# Mutations in a nanobody designed against toxin RelG

Target, toxin RelG: MSYTVHILPRAQRQLAKLPAEVYPRVREALRALAEEPRPVGCRKLVGREGWRLRVGQYRVIYEIDDEQRLVTILDIGHRREVYRNSL

Starting nanobody (VHH), numbered sequentially like the target: QVQLVESGGGLVQTGDSLRLSCAASGRTSSLQVMGWFRQAPGKERELVAAIIWRSGATYYADFAKGRFTISRDNAKNMLYLRMSSLKPEDTAVYYCAADSEVPLDYRPSDFAYWGQGTQVTVSS

The predicted pose of the binder on its target:
């Protein structure tokens, strides 16, 4: 049974601002989390709740609730910006 | 509080091209995505194409790739769909849709605002 992907307001604004050439890859990566929330290339964050997925120069910060089968997208951004804001 | 009005539908022949237009008015500053859906008789409404209003990023249904082009004019709040190489199976009512959030799956239920639809009929 697949997971529900929920995008928080901050990540929703970031998704809407993605460059046109980047948006398709990020969209597909988010959709793929519904079928596999821990894909190849994801990393568990150190010292905090959540996960990080690399999509080119962009990073997706998200949380997994296996009991509720829910993936929550917290942050989407360029690797420098996500590092600065998400740490 | 957003009104969408489609135009440009009609009767055309197989192989023809047609351009649909959608004028958005009202509180349009909150819109983040617009798109075209279509509904043939007895079928469910399906996505044709969508465009992220701010960035211009596009998404196309498989049947539309290579034949249809979505575009927008931000200054005029206009959405367009250029359809080429039309086939009888493209016959449907075409709807303009919009929402304040960018969805992942582009389902009809993800769009808050809808136009009245414009009929496109493609004859053999």
């Amino acid at each position: 049974m697949s997971y529900t992907v929920h995008i928080l307001p901050r990540a929703q604004r970031q998704l809407a601002k993605l460059p046109a050439e980047v948006y398709p890859r990020v969209r597909e990566a988010l959709r793929a989390l519904a079928e596999e929330p821990r894909p190849v290339g994801c990393r568990k964050l150190v010292g905090r709740e959540g996960w990080r997925l690399r999509v080119g120069q962009y990073r997706v910060i998200y949380e997994i609730d296996d009991e509720q089968r829910l993936v929550t997208i917290l942050d989407i951004g360029h690797r420098r910006e996500v590092y600065r804001n998400s740490l | 509080q957003v009104q969408l009005v489609e135009s440009g539908g009609g009767l055309v022949q197989t192989g023809d091209s047609l351009r649909l237009s959608c004028a958005a008015s009202g509180r349009t500053s909150s819109l983040q995505v617009m798109g075209w859906f279509r509904q043939a008789p007895g079928k469910e409404r399906e996505l044709v194409a969508a465009i992220i209003w701010r960035s211009g990023a596009t998404y196309y249904a498989d049947f539309a790739k290579g034949r249809f082009t979505i575009s927008r004019d931000n200054a005029k709040n206009m959405l367009y769909l250029r359809m080429s190489s039309l086939k009888p199976e493209d016959t449907a009512v075409y709807y303009c849709a919009a929402d304040s959030e960018v969805p992942l799956d582009y389902r009809p239920s993800d769009f808050a605002y809808w136009g009245q639809g414009t009929q496109v009929t493609v004859s053999s």

All structures and binding outcomes described here come from computation, and none has been measured.

1. The first variant carries V102->I in the binder's CDR3. The original valine rests against target residues L15, A16 and Y23, and its backbone forms a hydrogen bond with target Q12. The predicted effect is a rise in affinity, and this variant becomes the best design so far. Isoleucine keeps the same partners and the same hydrogen bond. It branches at the beta carbon as valine does but is longer by a methylene group, so it probably fills this nonpolar patch more completely without disturbing the loop.

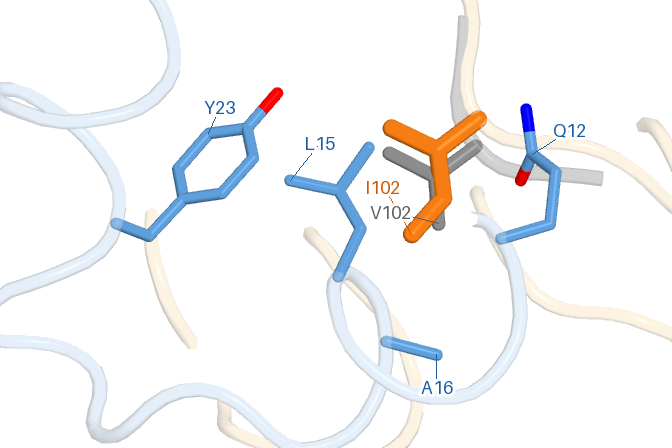
V102->I beside target Q12, L15, A16 and Y23, with the old side chain in gray, the new one in orange and target residues in blue. In every panel, a dashed line is a polar contact in that particular model; only those that persist from model to model count as bonds in the text.

2. I102->L exchanges the isoleucine that lies on target L15, A16 and Y23 for its isomer. The expectation is that binding weakens greatly. Leucine retains L15, A16 and the backbone bond to Q12 but no longer reaches Y23, and the neighboring binder residue E101 loses its contact with Q12. Since the two side chains are nearly alike in volume and hydrophobicity, the likely cause is shape: leucine branches one carbon farther from the backbone.

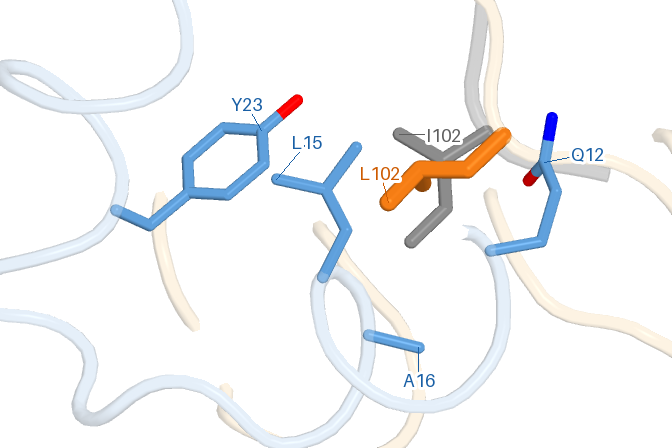
I102->L with target Q12, L15, A16 and Y23.

3. D105->E/Y106->E changes adjacent CDR3 residues. Binder D105 forms a salt bridge with target R31, while Y106 hydrogen-bonds to target Y23 and lies against R27. Modelling places this variant below the best design so far. E105 preserves the bridge to R31 and E106 makes a new one with R27, but the bond to Y23 disappears. Binder L104 also trades its packing against R31 for a backbone hydrogen bond to it. An exposed ion pair may be poor compensation for an aromatic ring and its hydrogen bond, although the two mutations cannot be judged separately.

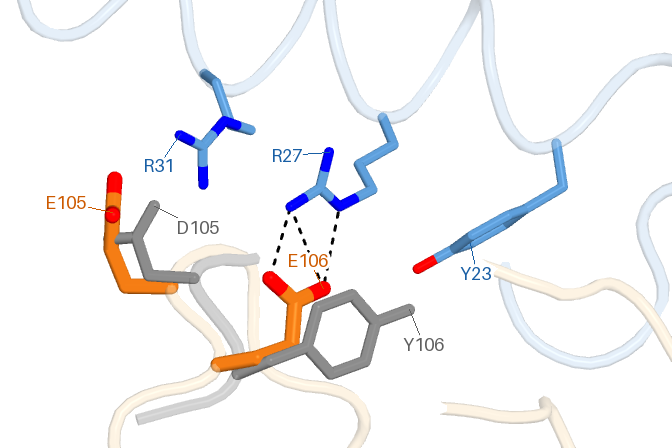
D105->E/Y106->E with target Y23, R27 and R31.

4. I52->Y alters a CDR2 residue whose side chain sits against target A16 and Y23. Predicted binding deteriorates sharply. The model cannot place this variant on the target with confidence, so there are no dependable new contacts to read. A plausible explanation is crowding, because a long, rigid phenol must fit where a compact aliphatic group meets the target's helical surface.

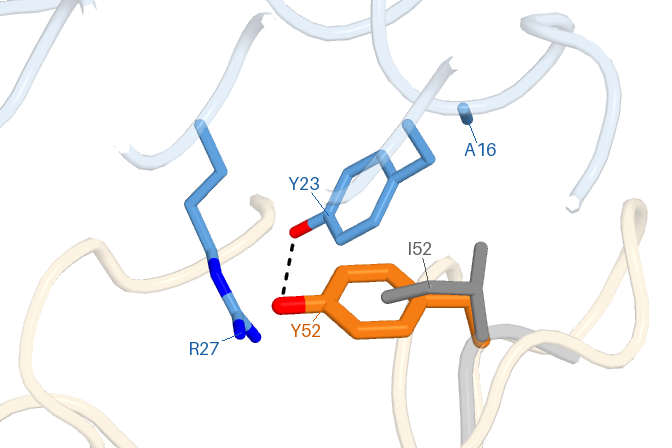
I52->Y with target A16, Y23 and R27.

5. Y106->H puts a smaller ring in place of the binder tyrosine that touches target R27 and hydrogen-bonds to Y23. In the model, this mutation lowers affinity. Histidine still lies against R27, but the bond to Y23 is gone. Imidazole can form hydrogen bonds, yet it is shorter than a phenol and probably cannot reach the same partner. The comparison suggests that a ring alone supplies only part of what tyrosine contributes.

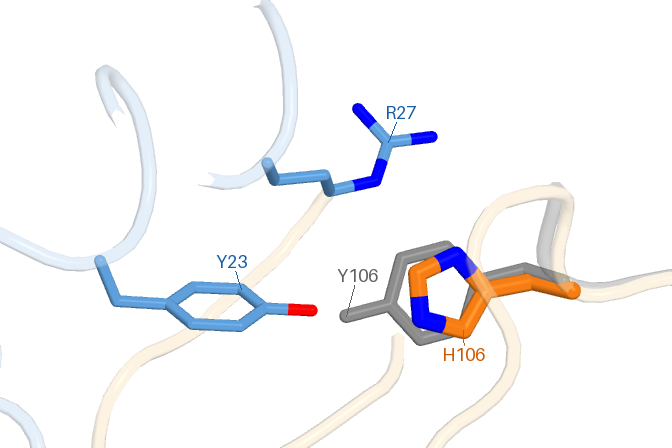
Y106->H with target Y23 and R27.

6. Y106->K replaces the same tyrosine, the partner of target Y23 and R27, with a flexible, positively charged chain. Binding is expected to become much weaker. No reliable arrangement of the complex emerges. Lysine offers neither the flat face nor the hydroxyl of tyrosine, and it would bring a positive charge close to R27. Repulsion may explain why it fares worse than histidine or the variant containing glutamate.

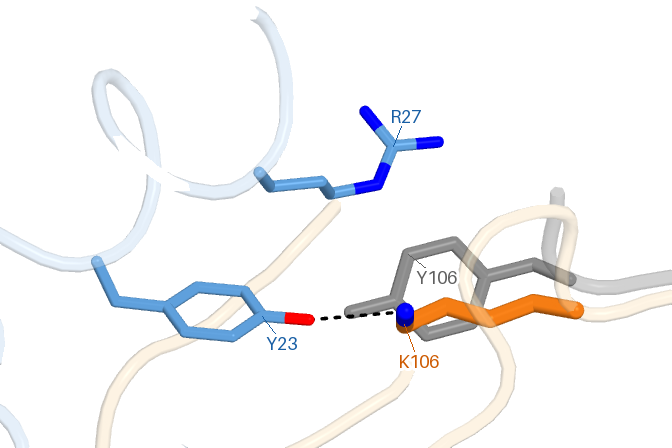
Y106->K with target Y23 and R27.

7. I102->T returns to the CDR3 side chain that meets target L15, A16 and Y23. The calculation puts this variant far below the best design so far, and its position on the target is uncertain. Threonine has nearly the shape of the original valine, with a hydroxyl in place of a methyl. Burying that hydroxyl on a largely nonpolar patch probably costs hydration with little in return, so beta branching appears insufficient without hydrophobicity.

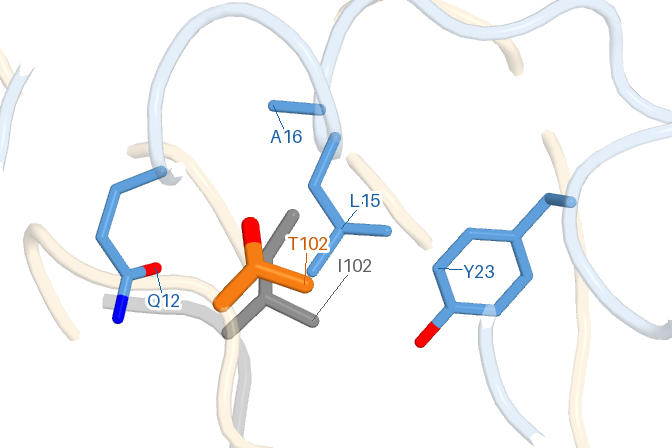
I102->T with target Q12, L15, A16 and Y23.

8. L104->W enlarges a CDR3 residue that contacts target V5 and I7 on a strand and L30 and R31 on a helix, while its backbone hydrogen-bonds to R27. Computed binding falls steeply, and the model settles on no trustworthy complex. The space between strand and helix is mostly hydrophobic, which suits tryptophan chemically, but the fused indole rings may be too broad for it.

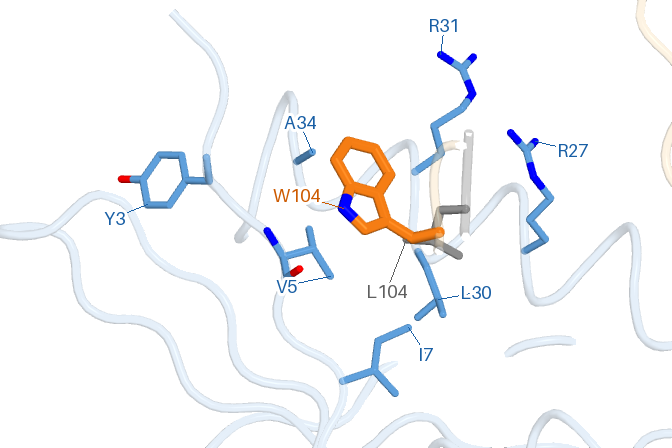
L104->W among target residues including V5, I7, R27, L30 and R31.

9. S55->A/L104->P combines mutations in two loops. Binder S55, in CDR2, only grazes target A16, L18 and A20, whereas L104 sits among V5, I7, L30 and R31 and makes the backbone bond to R27. The predicted result is a large loss of affinity, with no well-defined binding geometry. Proline is the more obvious suspect, since it shortens the hydrophobic reach, restricts the backbone and lacks an amide hydrogen. A contribution from S55->A cannot be excluded.

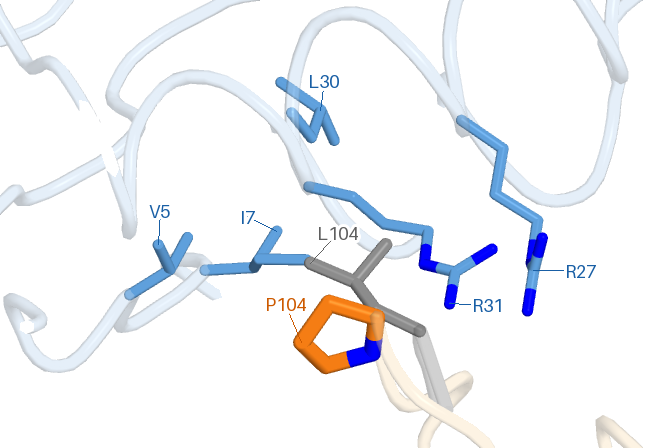
L104->P with target V5, I7, R27, L30 and R31.

10. G56->Y/Y106->V adds an aromatic ring to CDR2 and removes one from CDR3. Binder G56 is in marginal contact with target A20, and Y106 engages Y23 and R27. The pair is expected to weaken binding severely, and the modelled complex is too uncertain to interpret. Valine cannot reproduce the hydrogen bond of tyrosine, while a large residue at 56 could crowd the target or strain a turn that relies on glycine. Either mutation, or both, may be responsible.

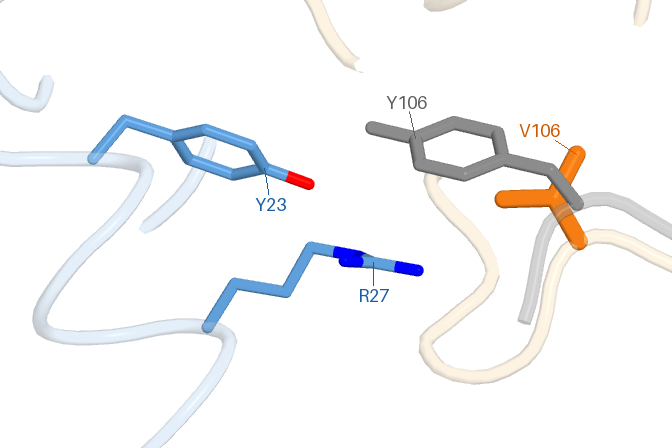
Y106->V with target Y23 and R27.

11. I102->N/L104->F changes both aliphatic contacts of CDR3, the first with target L15, A16 and Y23 and the second with V5, I7, L30 and R31. Modelling ranks the variant well beneath the best design so far and yields no convincing placement. Asparagine brings a polar amide to the patch where threonine also fares badly, which could account for the loss by itself. The variant therefore says little about phenylalanine at 104.

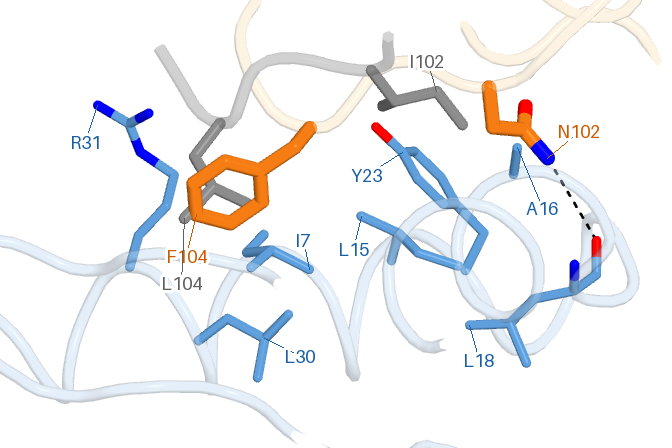
I102->N/L104->F among target residues including I7, L15, A16, Y23, L30 and R31.

12. R54->F/I102->E removes a positive charge from CDR2 and adds a negative one to CDR3. Binder R54 touches target K17, close to its like charge, and I102 covers L15, A16 and Y23. Predicted binding declines greatly, and the binder has no secure position on the target. A carboxylate is costly to bury on a nonpolar surface, so E102 is the likelier cause. Any effect of phenylalanine at 54 is hidden.

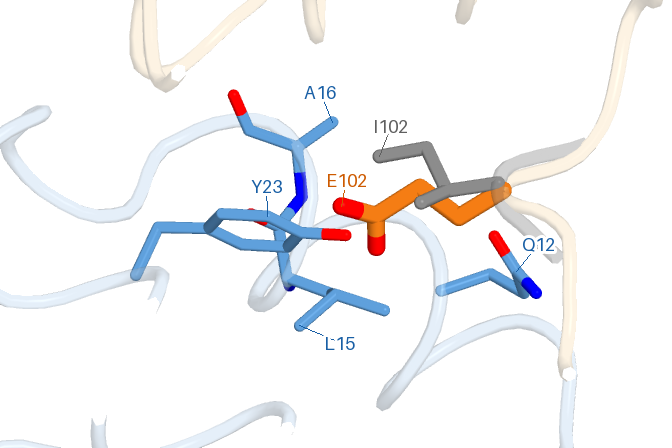
I102->E, with the variant laid onto the earlier design's pose, beside target Q12, L15, A16 and Y23.

13. R54->T changes only the binder arginine that lies against target K17. In the model, this leaves affinity about the same, and the mutation is not carried forward. Threonine removes the pairing of like charges and hydrogen-bonds to the backbone of target A16, but it gives up the contact with K17. These effects may cancel, or water may screen the charges well enough that there is little repulsion to relieve.

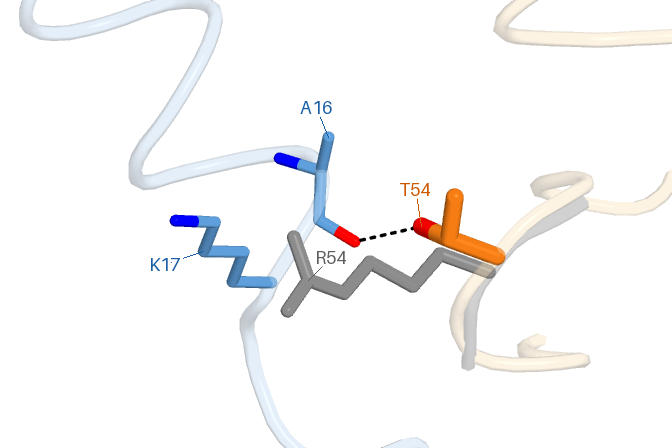
R54->T with target A16 and K17.

14. A57->M lengthens a small CDR2 side chain that fits against target A20 and Y23. A large drop in binding strength is expected, and the model finds no dependable way to dock the variant. Methionine is nonpolar and flexible, but the loop probably approaches the target so closely here that there is room for little more than a methyl group.

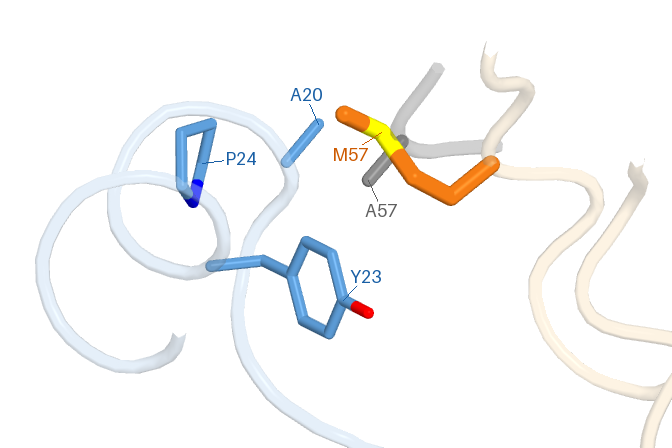
A57->M with target A20, Y23 and P24.

15. E101->K reverses the charge of a CDR3 residue that rests against target Q12. The calculation places this variant above the best design so far, and it takes over that role, carrying both K101 and I102. Lysine makes only faint contact with Q12 and gains no new partner. The contacts do not explain the improvement, which might arise indirectly through the conformation of the loop.

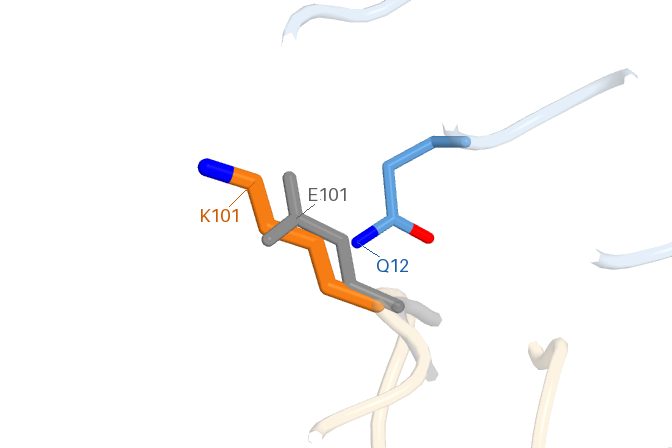
E101->K with target Q12.

16. A57->L/D105->G alters the binder alanine next to target A20 and Y23 together with the aspartate paired with R31. Computed binding worsens markedly, and no credible complex is obtained. Leucine may crowd position 57, as methionine appears to, while glycine removes the salt bridge and could loosen CDR3. Their shares of the loss are unknown.

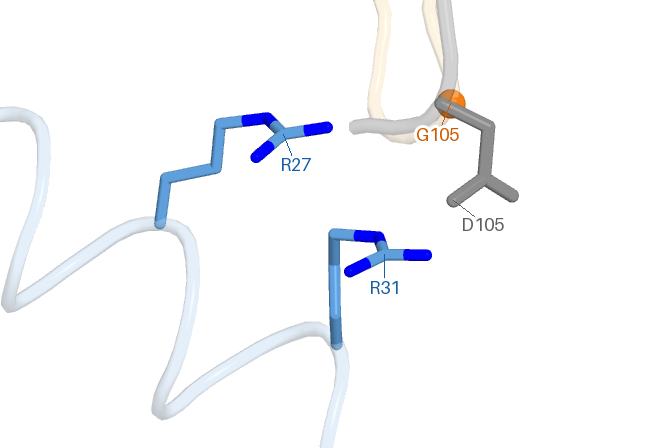
D105->G, with the variant laid onto the earlier design's pose, beside target R27 and R31.

17. Y59->I/L104->Y removes a tyrosine from CDR2 and introduces one in CDR3. Binder Y59 touches target R27, and L104 contacts V5, I7, L30 and R31. Together the mutations raise predicted affinity, and both join K101 and I102 in the best design so far. I59 reaches Y23 and P24 as well as R27. Y104 loses I7 but keeps V5, L30, R31 and the backbone bond to R27, and binder Y106 now packs against Y23. The gain may reflect closer nonpolar contact around target Y23, and a single ring seems to fit at 104 where tryptophan may be too wide. Neither mutation is tested alone, so the credit belongs to the pair.

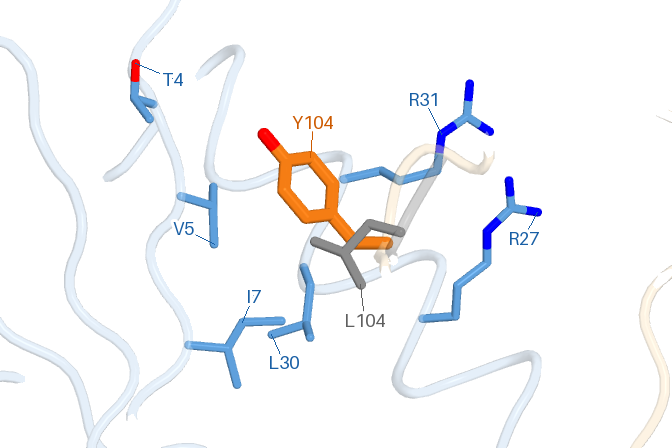
L104->Y among target residues including V5, I7, R27, L30 and R31.

18. Y104->R replaces the binder ring that lies among target V5, L30 and R31 with a long, charged side chain. Binding is expected to be far weaker, and the placement of the binder becomes unreliable. Arginine would carry a positive charge into a hydrophobic site bordered by target R27 and R31, so both loss of hydration and repulsion probably work against it.

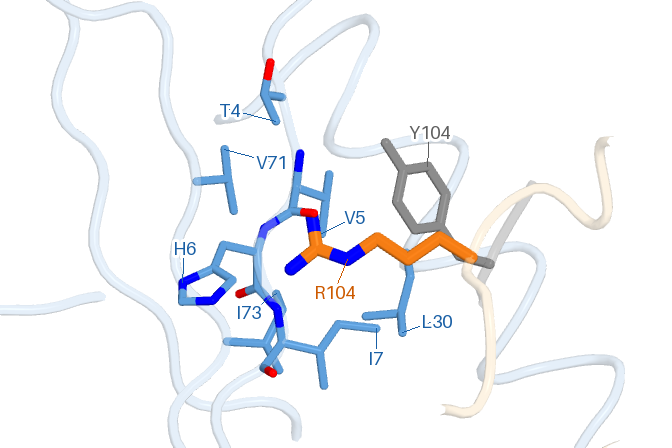
Y104->R, with the variant laid onto the earlier design's pose, among target residues including V5, I7 and L30.

The best design overall is variant 17, which carries Y59->I/E101->K/V102->I/L104->Y. Its interface is modelled with confidence, and it is predicted to bind far better than the starting nanobody.

Final sequence: QVQLVESGGGLVQTGDSLRLSCAASGRTSSLQVMGWFRQAPGKERELVAAIIWRSGATIYADFAKGRFTISRDNAKNMLYLRMSSLKPEDTAVYYCAADSKIPYDYRPSDFAYWGQGTQVTVSS

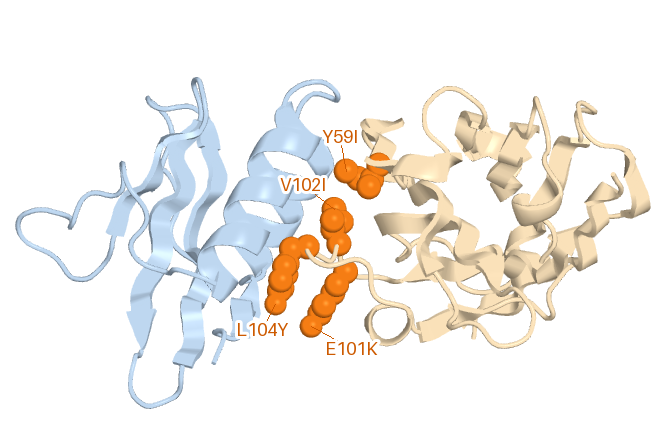
The whole final complex, with the target in pale blue, the binder in pale orange and the side chains that differ from the start as orange spheres.

Against RelG, the predictions favor a closely fitted, largely nonpolar surface around target Y23, together with a hydrophobic side chain between target V5 and L30. In the binder's CDR3, position 102 does best as isoleucine, with valine next; leucine and every variant with a polar or charged residue there fare much worse. Position 104 accepts leucine or, alongside I59, tyrosine, whereas tryptophan and arginine are disfavored, as is the variant containing proline. The backbones at 102 and 104 hydrogen-bond to target Q12 and R27 in each successive best design. Position 105 supplies an acid for target R31, and 106 favors tyrosine, whose ring meets R27 and whose hydrogen bond holds Y23.

In CDR2, the predictions favor compact nonpolar residues: isoleucine at 52, alanine at 57 and, in combination with Y104, isoleucine at 59. At the margins, position 54 accepts arginine or threonine about equally, and lysine is preferred to glutamate at 101 for no evident structural reason. The changes to avoid are added bulk at 52 or 57, polarity at 102, and positive charge at 104 or 106, next to the target's arginines.